# Mutational analysis of a minibinder against RelE

## The starting design and its interface

The starting design was a helical minibinder of 94 residues, modelled against the addiction module toxin RelE from Euryarchaeota. All binding outcomes were deduced from computed structures, and none was measured.

Target sequence: MKSNNDSLTFRKVEEFEKELKKFKKKYRTLEDDLVRFEEVLKGLLPNTPPGTHRISRLGHTIKVPIYKATHFHCKCLNKGSRSGFRLIFAFLEDELGIVFIEIYHHNKKDIEDRERIFKYFKEKEFND

Starting binder sequence: QEEEEEEFEEFFSLSEIAKKFAKFIQAIKGAKNEEEKEKVYKKFAKKVKSKAGRRALARFAYYYWKGDNEKAWEYFIEVLDELRGVDVSEAAQQ

Predicted starting complex, target first:
């Protein structure tokens, strides 16, 4: 029988979907590698995989934990976790939900798109 | 030779295998010295039947305890593959 962690749901924001589609043109296994990452999250949460940490200093309007995975494994690169990909996701603990926000390559930029995080997860300053 | 009826062969998904390793991961991260790390490894290695899997587990424990998350991830994935025998990404072919 499958564990209760299999009830964890996964969604992707529109921008993430576009980024994933773009990267898949060069990195054929990337979507399958993401599924592997999802399965690991199901087994480990609330513990995080190696190299995954909570992003700090997002301000008081972000009430859900946002994580950055800096060592995302990509099979097609034959370099393991040194793929260079960074993965940003929210863990909506009350819903047992993961929302993938952004995937980018470290060589293209260093900093996650914080405006996107705010777009999806910022509570209005009045609405606490 | 296909007699892998250990606790990890009982039709476990990758997530179920990873869940069994969650306590191990925490214990390795919290080990205060190499002796504690080795005790944690040895206790958990008894549950890993494959020689290749035990070797990967030892390397995971070493690199994770050292803080080398890049290498730790590589060996963690290898451990999961060895314990499962099937890559989750391939099992989920669309």
């Amino acid at each position: 029988m499958k564990s209760n962690n299999d009830s964890l749901t996964f969604r992707k924001v529109e921008e993430f979907e576009k980024e994933l589609k773009k990267f898949k043109k060069k990195y054929r296994t990337l979507e399958d590698d993401l599924v592997r990452f999802e399965e690991v999250l199901k087994g480990l949460l609330p513990n995080t995989p190696p190299g995954t940490h909570r992003i700090s200093r997002l301000g008081h309007t972000i009430k859900v934990p946002i994580y950055k995975a800096t060592h995302f494994h990509c099979k097609c690169l034959n370099k393991g976790s040194r793929s260079g990909f960074r993965l940003i996701f929210a863990f909506l603990e009350d819903e047992l939900g993961i929302v993938f926000i952004e995937i980018y390559h470290h060589n293209k930029k260093d900093i996650e798109d914080r405006e996107r995080i705010f777009k999806y997860f910022k509570e209005k300053e009045f609405n606490d | 030779q296909e007699e892998e009826e250990e606790e990890f062969e009982e039709f476990f998904s990758l997530s179920e295998i990873a869940k069994k390793f969650a306590k191990f991961i925490q214990a390795i991260k919290g080990a205060k010295n190499e002796e504690e790390k080795e005790k944690v490894y040895k206790k958990f290695a008894k549950k890993v039947k494959s020689k290749a899997g035990r070797r990967a587990l030892a390397r995971f424990a070493y690199y994770y305890w050292k803080g080398d998350n890049e290498k730790a991830w590589e060996y963690f994935i290898e451990v999961l593959d060895e314990l499962r025998g099937v890559d989750v990404s391939e099992a989920a072919q669309q």

Binder helix 1 lay along the target helix spanning Arg36 to Leu44. From binder helix 4, Trp73 reached between that helix and the target loops carrying Pro50 and His71, while Glu70 and Asp81 formed salt bridges with target Arg82 and Arg36, respectively. Binder helix 3 also touched target Pro50.

Each step mutated the parent, the best design up to that point, and was compared with it. All mutations were in the binder.

## Helix 1 and the surrounding contacts

Step 1 combined p.Ala22Phe, p.Asn69Tyr and p.Ser89Val, and predicted binding was essentially unchanged. Binder Phe22 rested against target Leu44 and Asn47, which alanine had only grazed, but Tyr69 lost the asparagine's contacts with target Pro50 and Gly51. Position 89 stayed outside the interface. The binder shifted, and gains and losses may have cancelled. The parent was kept.

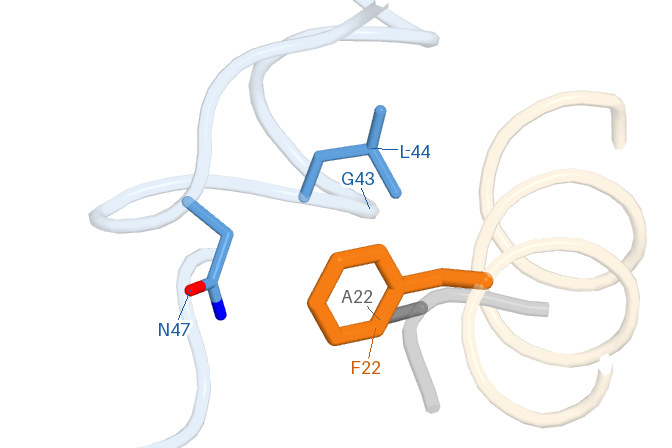
p.Ala22Phe beside target Gly43, Leu44 and Asn47, with the old side chain gray, the new one orange and target residues blue. Here and below, any dashes link polar atoms that lie close in one sampled model; only those that persist from model to model count as bonds in the text.

In step 2, p.Glu16Asp, p.Ala18Glu and p.Glu70Asp ranked lower and were discarded. No reliable bound arrangement emerged. Binder Glu16 had been peripheral, but Ala18 had lain against target Gly43 and Leu44, an unpromising place for a charge. Shortening binder Glu70 might also have strained its salt bridge with target Arg82.

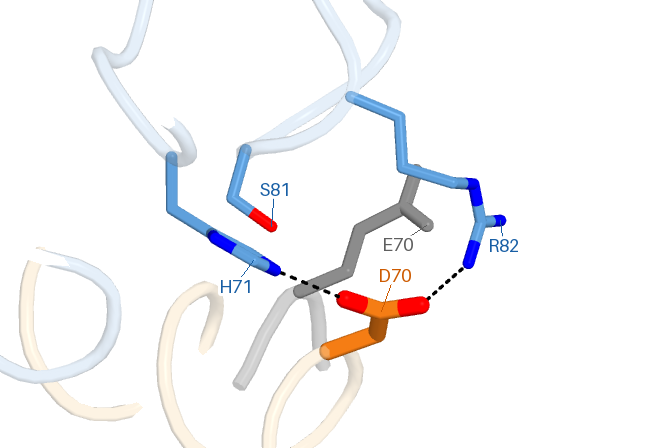
p.Glu70Asp with target His71, Ser81 and Arg82.

Step 3 made p.Leu14Ile alone, which was predicted to bind more tightly and became the parent. Both side chains lay against target Arg36 and Glu39. The branching of isoleucine may have fitted this helical surface better, although the unchanged partners did not explain the gain.

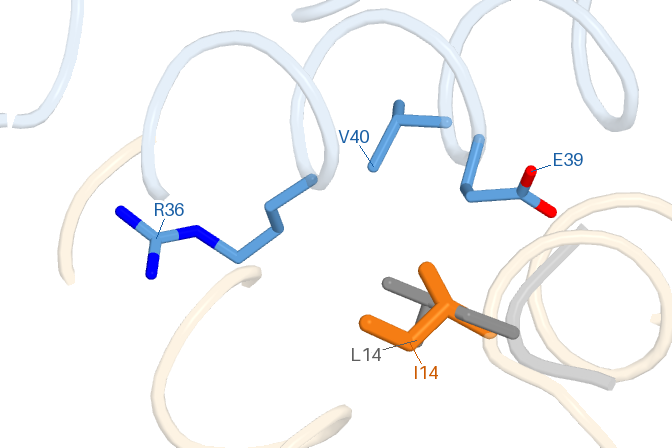
p.Leu14Ile with target Arg36, Glu39 and Val40.

The mutations of step 4, p.Ser15Ala, p.Tyr64Phe and p.Ala92Thr, were predicted to destabilize the complex and were dropped. The binder found no dependable placement. Two hydroxyls had been removed, one from Ser15, which hydrogen-bonded to target Glu39, and one from Tyr64, beside target Pro50. Position 92 had no lasting target contact, and no single cause could be assigned.

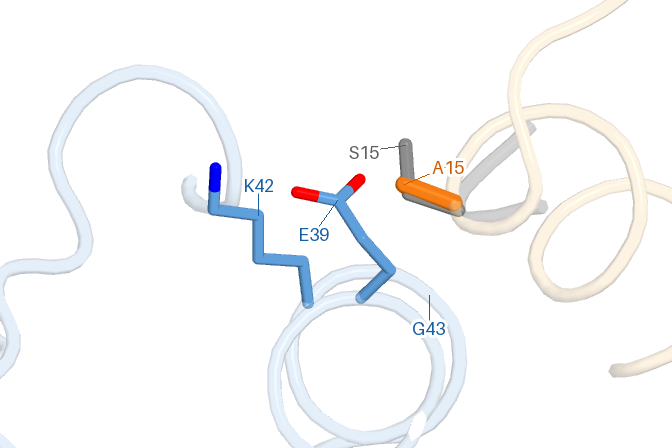
p.Ser15Ala with target Glu39, Lys42 and Gly43.

Step 5 introduced p.Ser15Phe, p.Ala18Phe and p.Phe60Leu, and this variant was predicted to bind worse. Its position on the target was uncertain. Binder Ala18 had nestled against target Val40, Gly43 and Leu44, probably leaving too little room for a ring, whereas Phe60 had only brushed target Pro50. The parent stood.

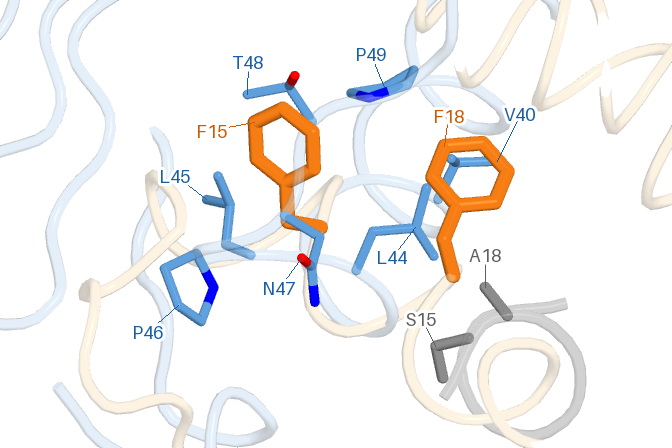
p.Ser15Phe and p.Ala18Phe, overlaid on the parent's pose, with target Val40 and Leu44 through Pro49.

## Helix 4 and the target Arg36 region

In step 6, p.Ser15Glu, p.Ile25Met and p.Ile77Asn together ranked higher and were carried forward. Binder residue 25 moved its contact from target Leu44 to Pro50. Asn77 kept the isoleucine's contact with target His73 and added a hydrogen bond, involving backbone, to target Arg36, which binder Leu80 and Asp81 also engaged. Binder Glu15 traded a hydrogen bond for proximity to the like charges of target Asp6 and Glu39, so the set may have improved despite it.

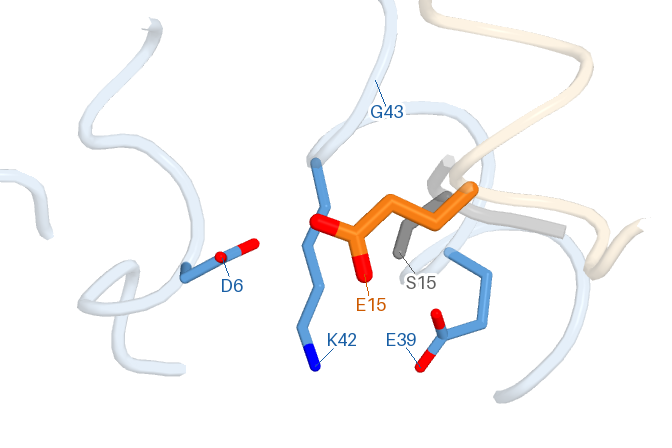
p.Ser15Glu with target Asp6, Glu39, Lys42 and Gly43.

Step 7, p.Asn77Asp, left the ranking about level and was not adopted. Aspartate retained the earlier contacts and added a salt bridge with target Arg36 and a hydrogen bond to target His73. The cost of stripping water from a carboxylate may have offset these additions.

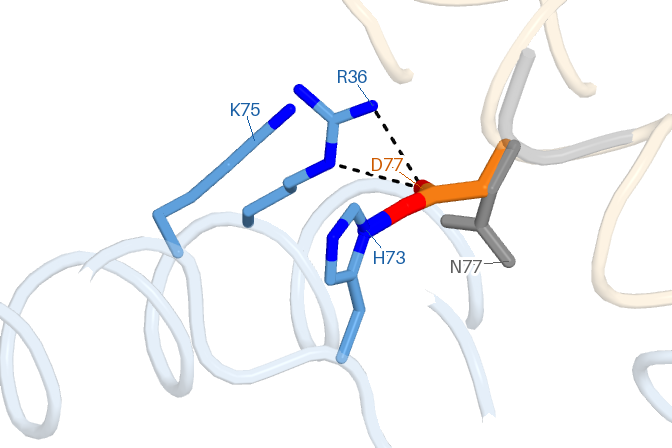
p.Asn77Asp with target Arg36, His73 and Lys75.

At the same position, p.Asn77Leu in step 8 was predicted to stabilize the complex and gave the next parent. Leucine gave up the hydrogen bond and leaned on target Arg36 and His73. Binder Asp81 lost its salt bridge, while Glu74 gained a hydrogen bond to the backbone of target Ser81. Covering the arginine's aliphatic stem and the histidine ring apparently counted for more than polar pairing here.

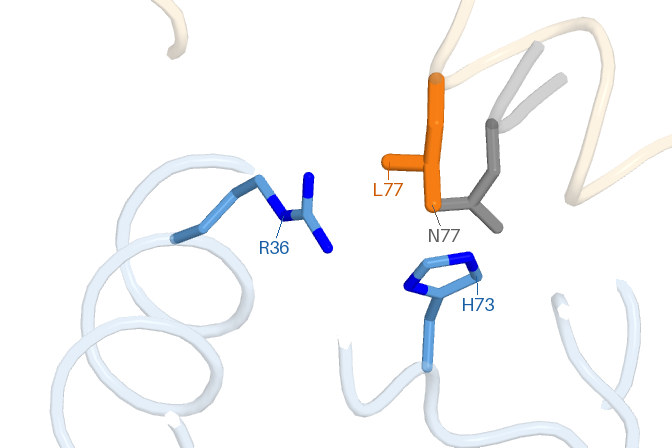
p.Asn77Leu with target Arg36 and His73.

## The facing surfaces of helices 1 and 4

Step 9 paired p.Glu74Asn with p.Phe76Trp, ranked far lower and was rejected. No convincing complex formed in the model. Binder Phe76 had sat against target Val40, where the larger indole may not have fitted. The shorter Asn74 might also have fallen short of target Gly80 and Ser81, but the two effects were not separated.

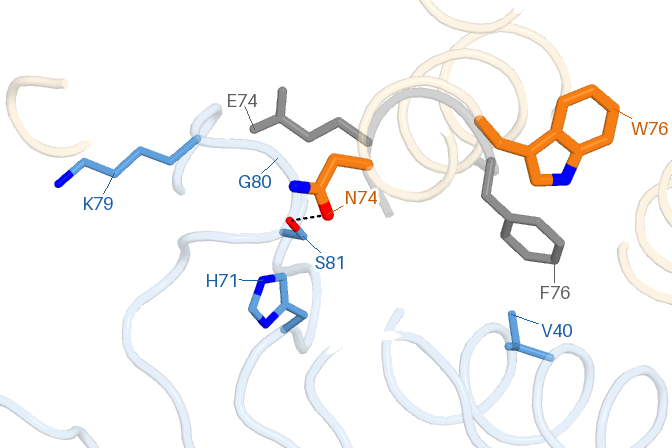
p.Glu74Asn and p.Phe76Trp with target Val40, His71, Lys79, Gly80 and Ser81.

In step 10, p.Ala18Gln was predicted to bind much more weakly and was abandoned. This mutation alone left the binder without a settled pose. The alanine methyl had fitted among target Val40, Gly43 and Leu44. Because glycine has no side chain, helices can approach closely there, and a longer, polar residue probably forced them apart.

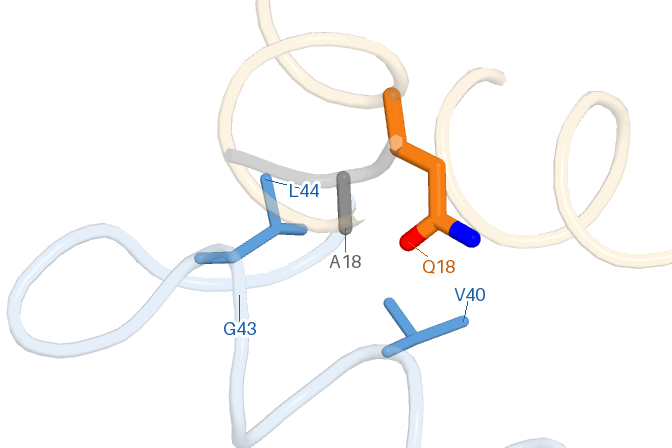
p.Ala18Gln, overlaid on the parent's pose, with target Val40, Gly43 and Leu44.

Step 11 made p.Trp73Tyr, which was predicted to destabilize the complex severely and was not kept. Tyrosine still touched target Pro49, Pro50, His71 and Ser81, but lost target Phe37 and Val40 and the hydrogen bond to the backbone of target His71. The indole seemed to supply both hydrophobic reach and a well-placed donor.

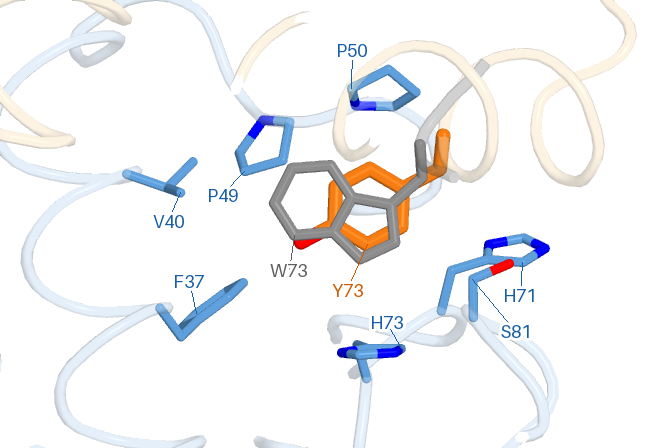
p.Trp73Tyr with target Phe37, Val40, Pro49, Pro50, His71, His73 and Ser81.

With p.Glu15Pro, p.Asn69Met and p.Glu74Leu, step 12 was predicted to bind better and replaced the parent. Binder Pro15 lay against target Glu39 and Lys42 without the glutamate's charge repulsion. Met69 kept the contacts with target Pro50 and Gly51, now through a nonpolar side chain. Leu74 lost the hydrogen bond to target Ser81 and only skimmed target His73, so that bond was dispensable in this combination. Relief of repulsion was a plausible contributor but was not isolated.

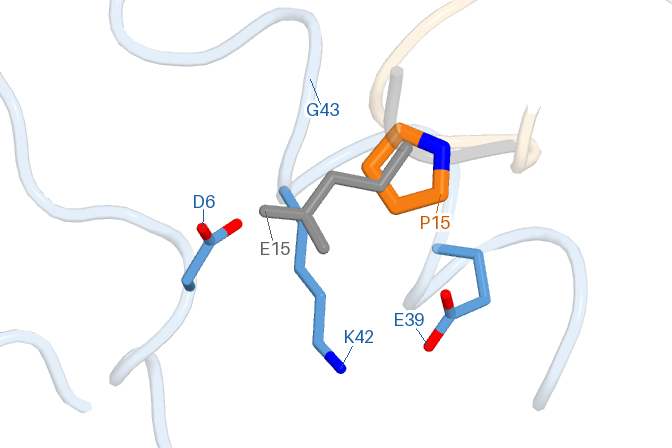
p.Glu15Pro with target Asp6, Glu39, Lys42 and Gly43.

Step 13 comprised p.Ile14Leu, p.Glu70Gln and p.Leu77Val; it ranked much lower, and the parent remained. Binder residue 14 exchanged target Val40 for Arg36, in a reversal of step 3. Gln70 hydrogen-bonded to target Arg82 instead of Ser83, and the shorter Val77 kept target Arg36 but lost target His73. Any of these could have contributed.

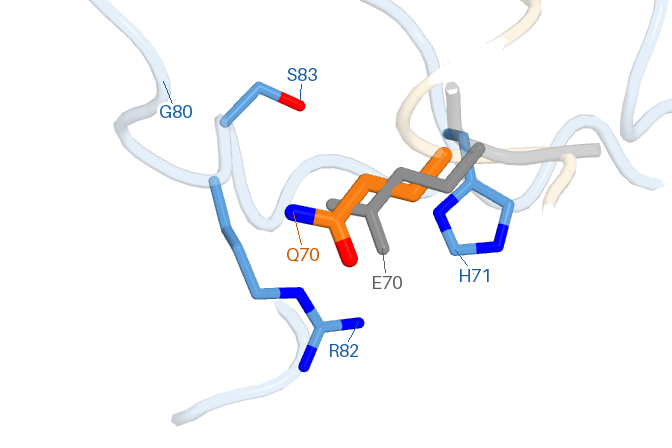
p.Glu70Gln with target His71, Gly80, Arg82 and Ser83.

## The target Gly43 patch and the binder's periphery

For step 14, p.Pro15Thr, p.Ala18Asp and p.Asp81Asn, the prediction was far weaker binding, and the set was discarded. No trustworthy pose remained. Binder Pro15 had contacted target Glu39 and Lys42, and Asp81 had paired with target Lys75 through a charge that asparagine lacks. Given step 10, the aspartate facing target Gly43 and Leu44 was a likely liability.

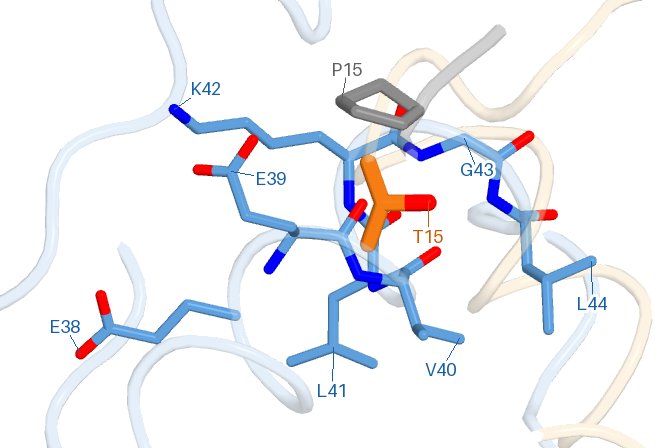
p.Pro15Thr, overlaid on the parent's pose, with target Glu38 through Leu44.

Step 15 brought p.Ala18Asn, p.Gln26His and p.Val88Gln, which were predicted to bind far worse and were set aside. The binder could not be placed reliably. Its Gln26 had hydrogen-bonded to target Asn47, and Val88 had lain outside the interface. Crowding by Asn18 near target Gly43 would be consistent with every other replacement of this alanine.

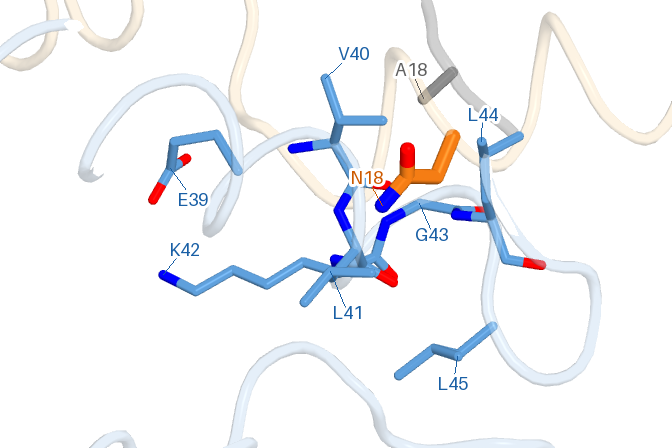
p.Ala18Asn, overlaid on the parent's pose, with target Glu39 through Leu45.

In step 16, p.Phe44Tyr and p.Arg84Gln ranked higher and were retained. Neither position, in binder helix 2 and a loop respectively, held a steady target contact before or after. Elsewhere, binder Ala18, Met25 and Phe60 gained contacts with target Val40, Leu44 and Pro50, respectively. The effect was presumably indirect, and its mechanism was unclear.

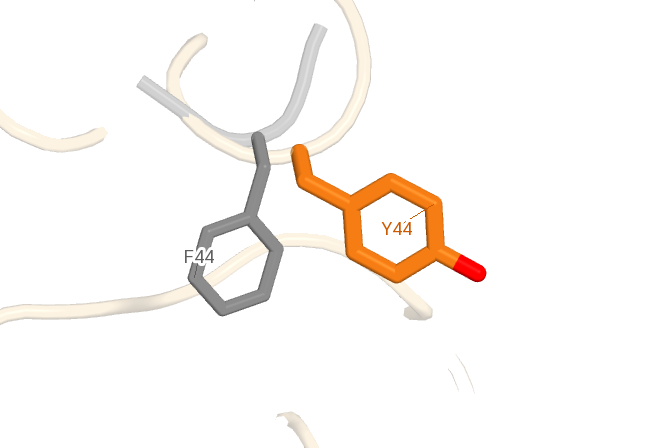
p.Phe44Tyr, with no target residue near enough to be drawn.

## The resulting interface

The step 16 design was the best overall and ranked far above the start, with a confidently predicted interface. It carried p.Leu14Ile, p.Ser15Pro, p.Ile25Met, p.Phe44Tyr, p.Asn69Met, p.Glu74Leu, p.Ile77Leu and p.Arg84Gln.

Final binder sequence: QEEEEEEFEEFFSIPEIAKKFAKFMQAIKGAKNEEEKEKVYKKYAKKVKSKAGRRALARFAYYYWKGDMEKAWLYFLEVLDELQGVDVSEAAQQ

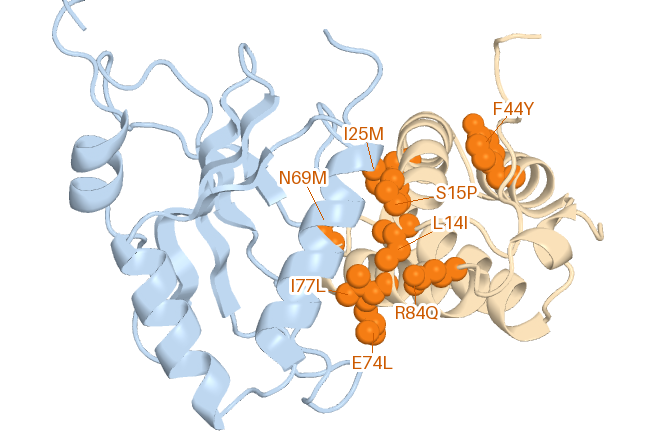
The final complex, with the target pale blue, the binder pale orange and side chains differing from the start as orange spheres.

The predictions favored a closely fitted, largely nonpolar interface. The clearest preferences were for binder Trp73, spanning target Phe37, Val40, Pro49, Pro50 and His71, and for the small Ala18 against target Gly43. Single mutations also favored isoleucine over leucine at binder position 14, and leucine over asparagine at 77, against target Arg36 and His73.

Other features were supported only in combination. Binder Met25, Phe60, Tyr64, Met69 and Phe76 surrounded target Pro50, the uncharged Pro15 faced target Glu39, and Glu70 and Asp81 supplied polar contacts at the edges. The predictions argued against larger or polar residues at binder position 18, against tyrosine at 73, and against assuming that an added salt bridge would improve binding.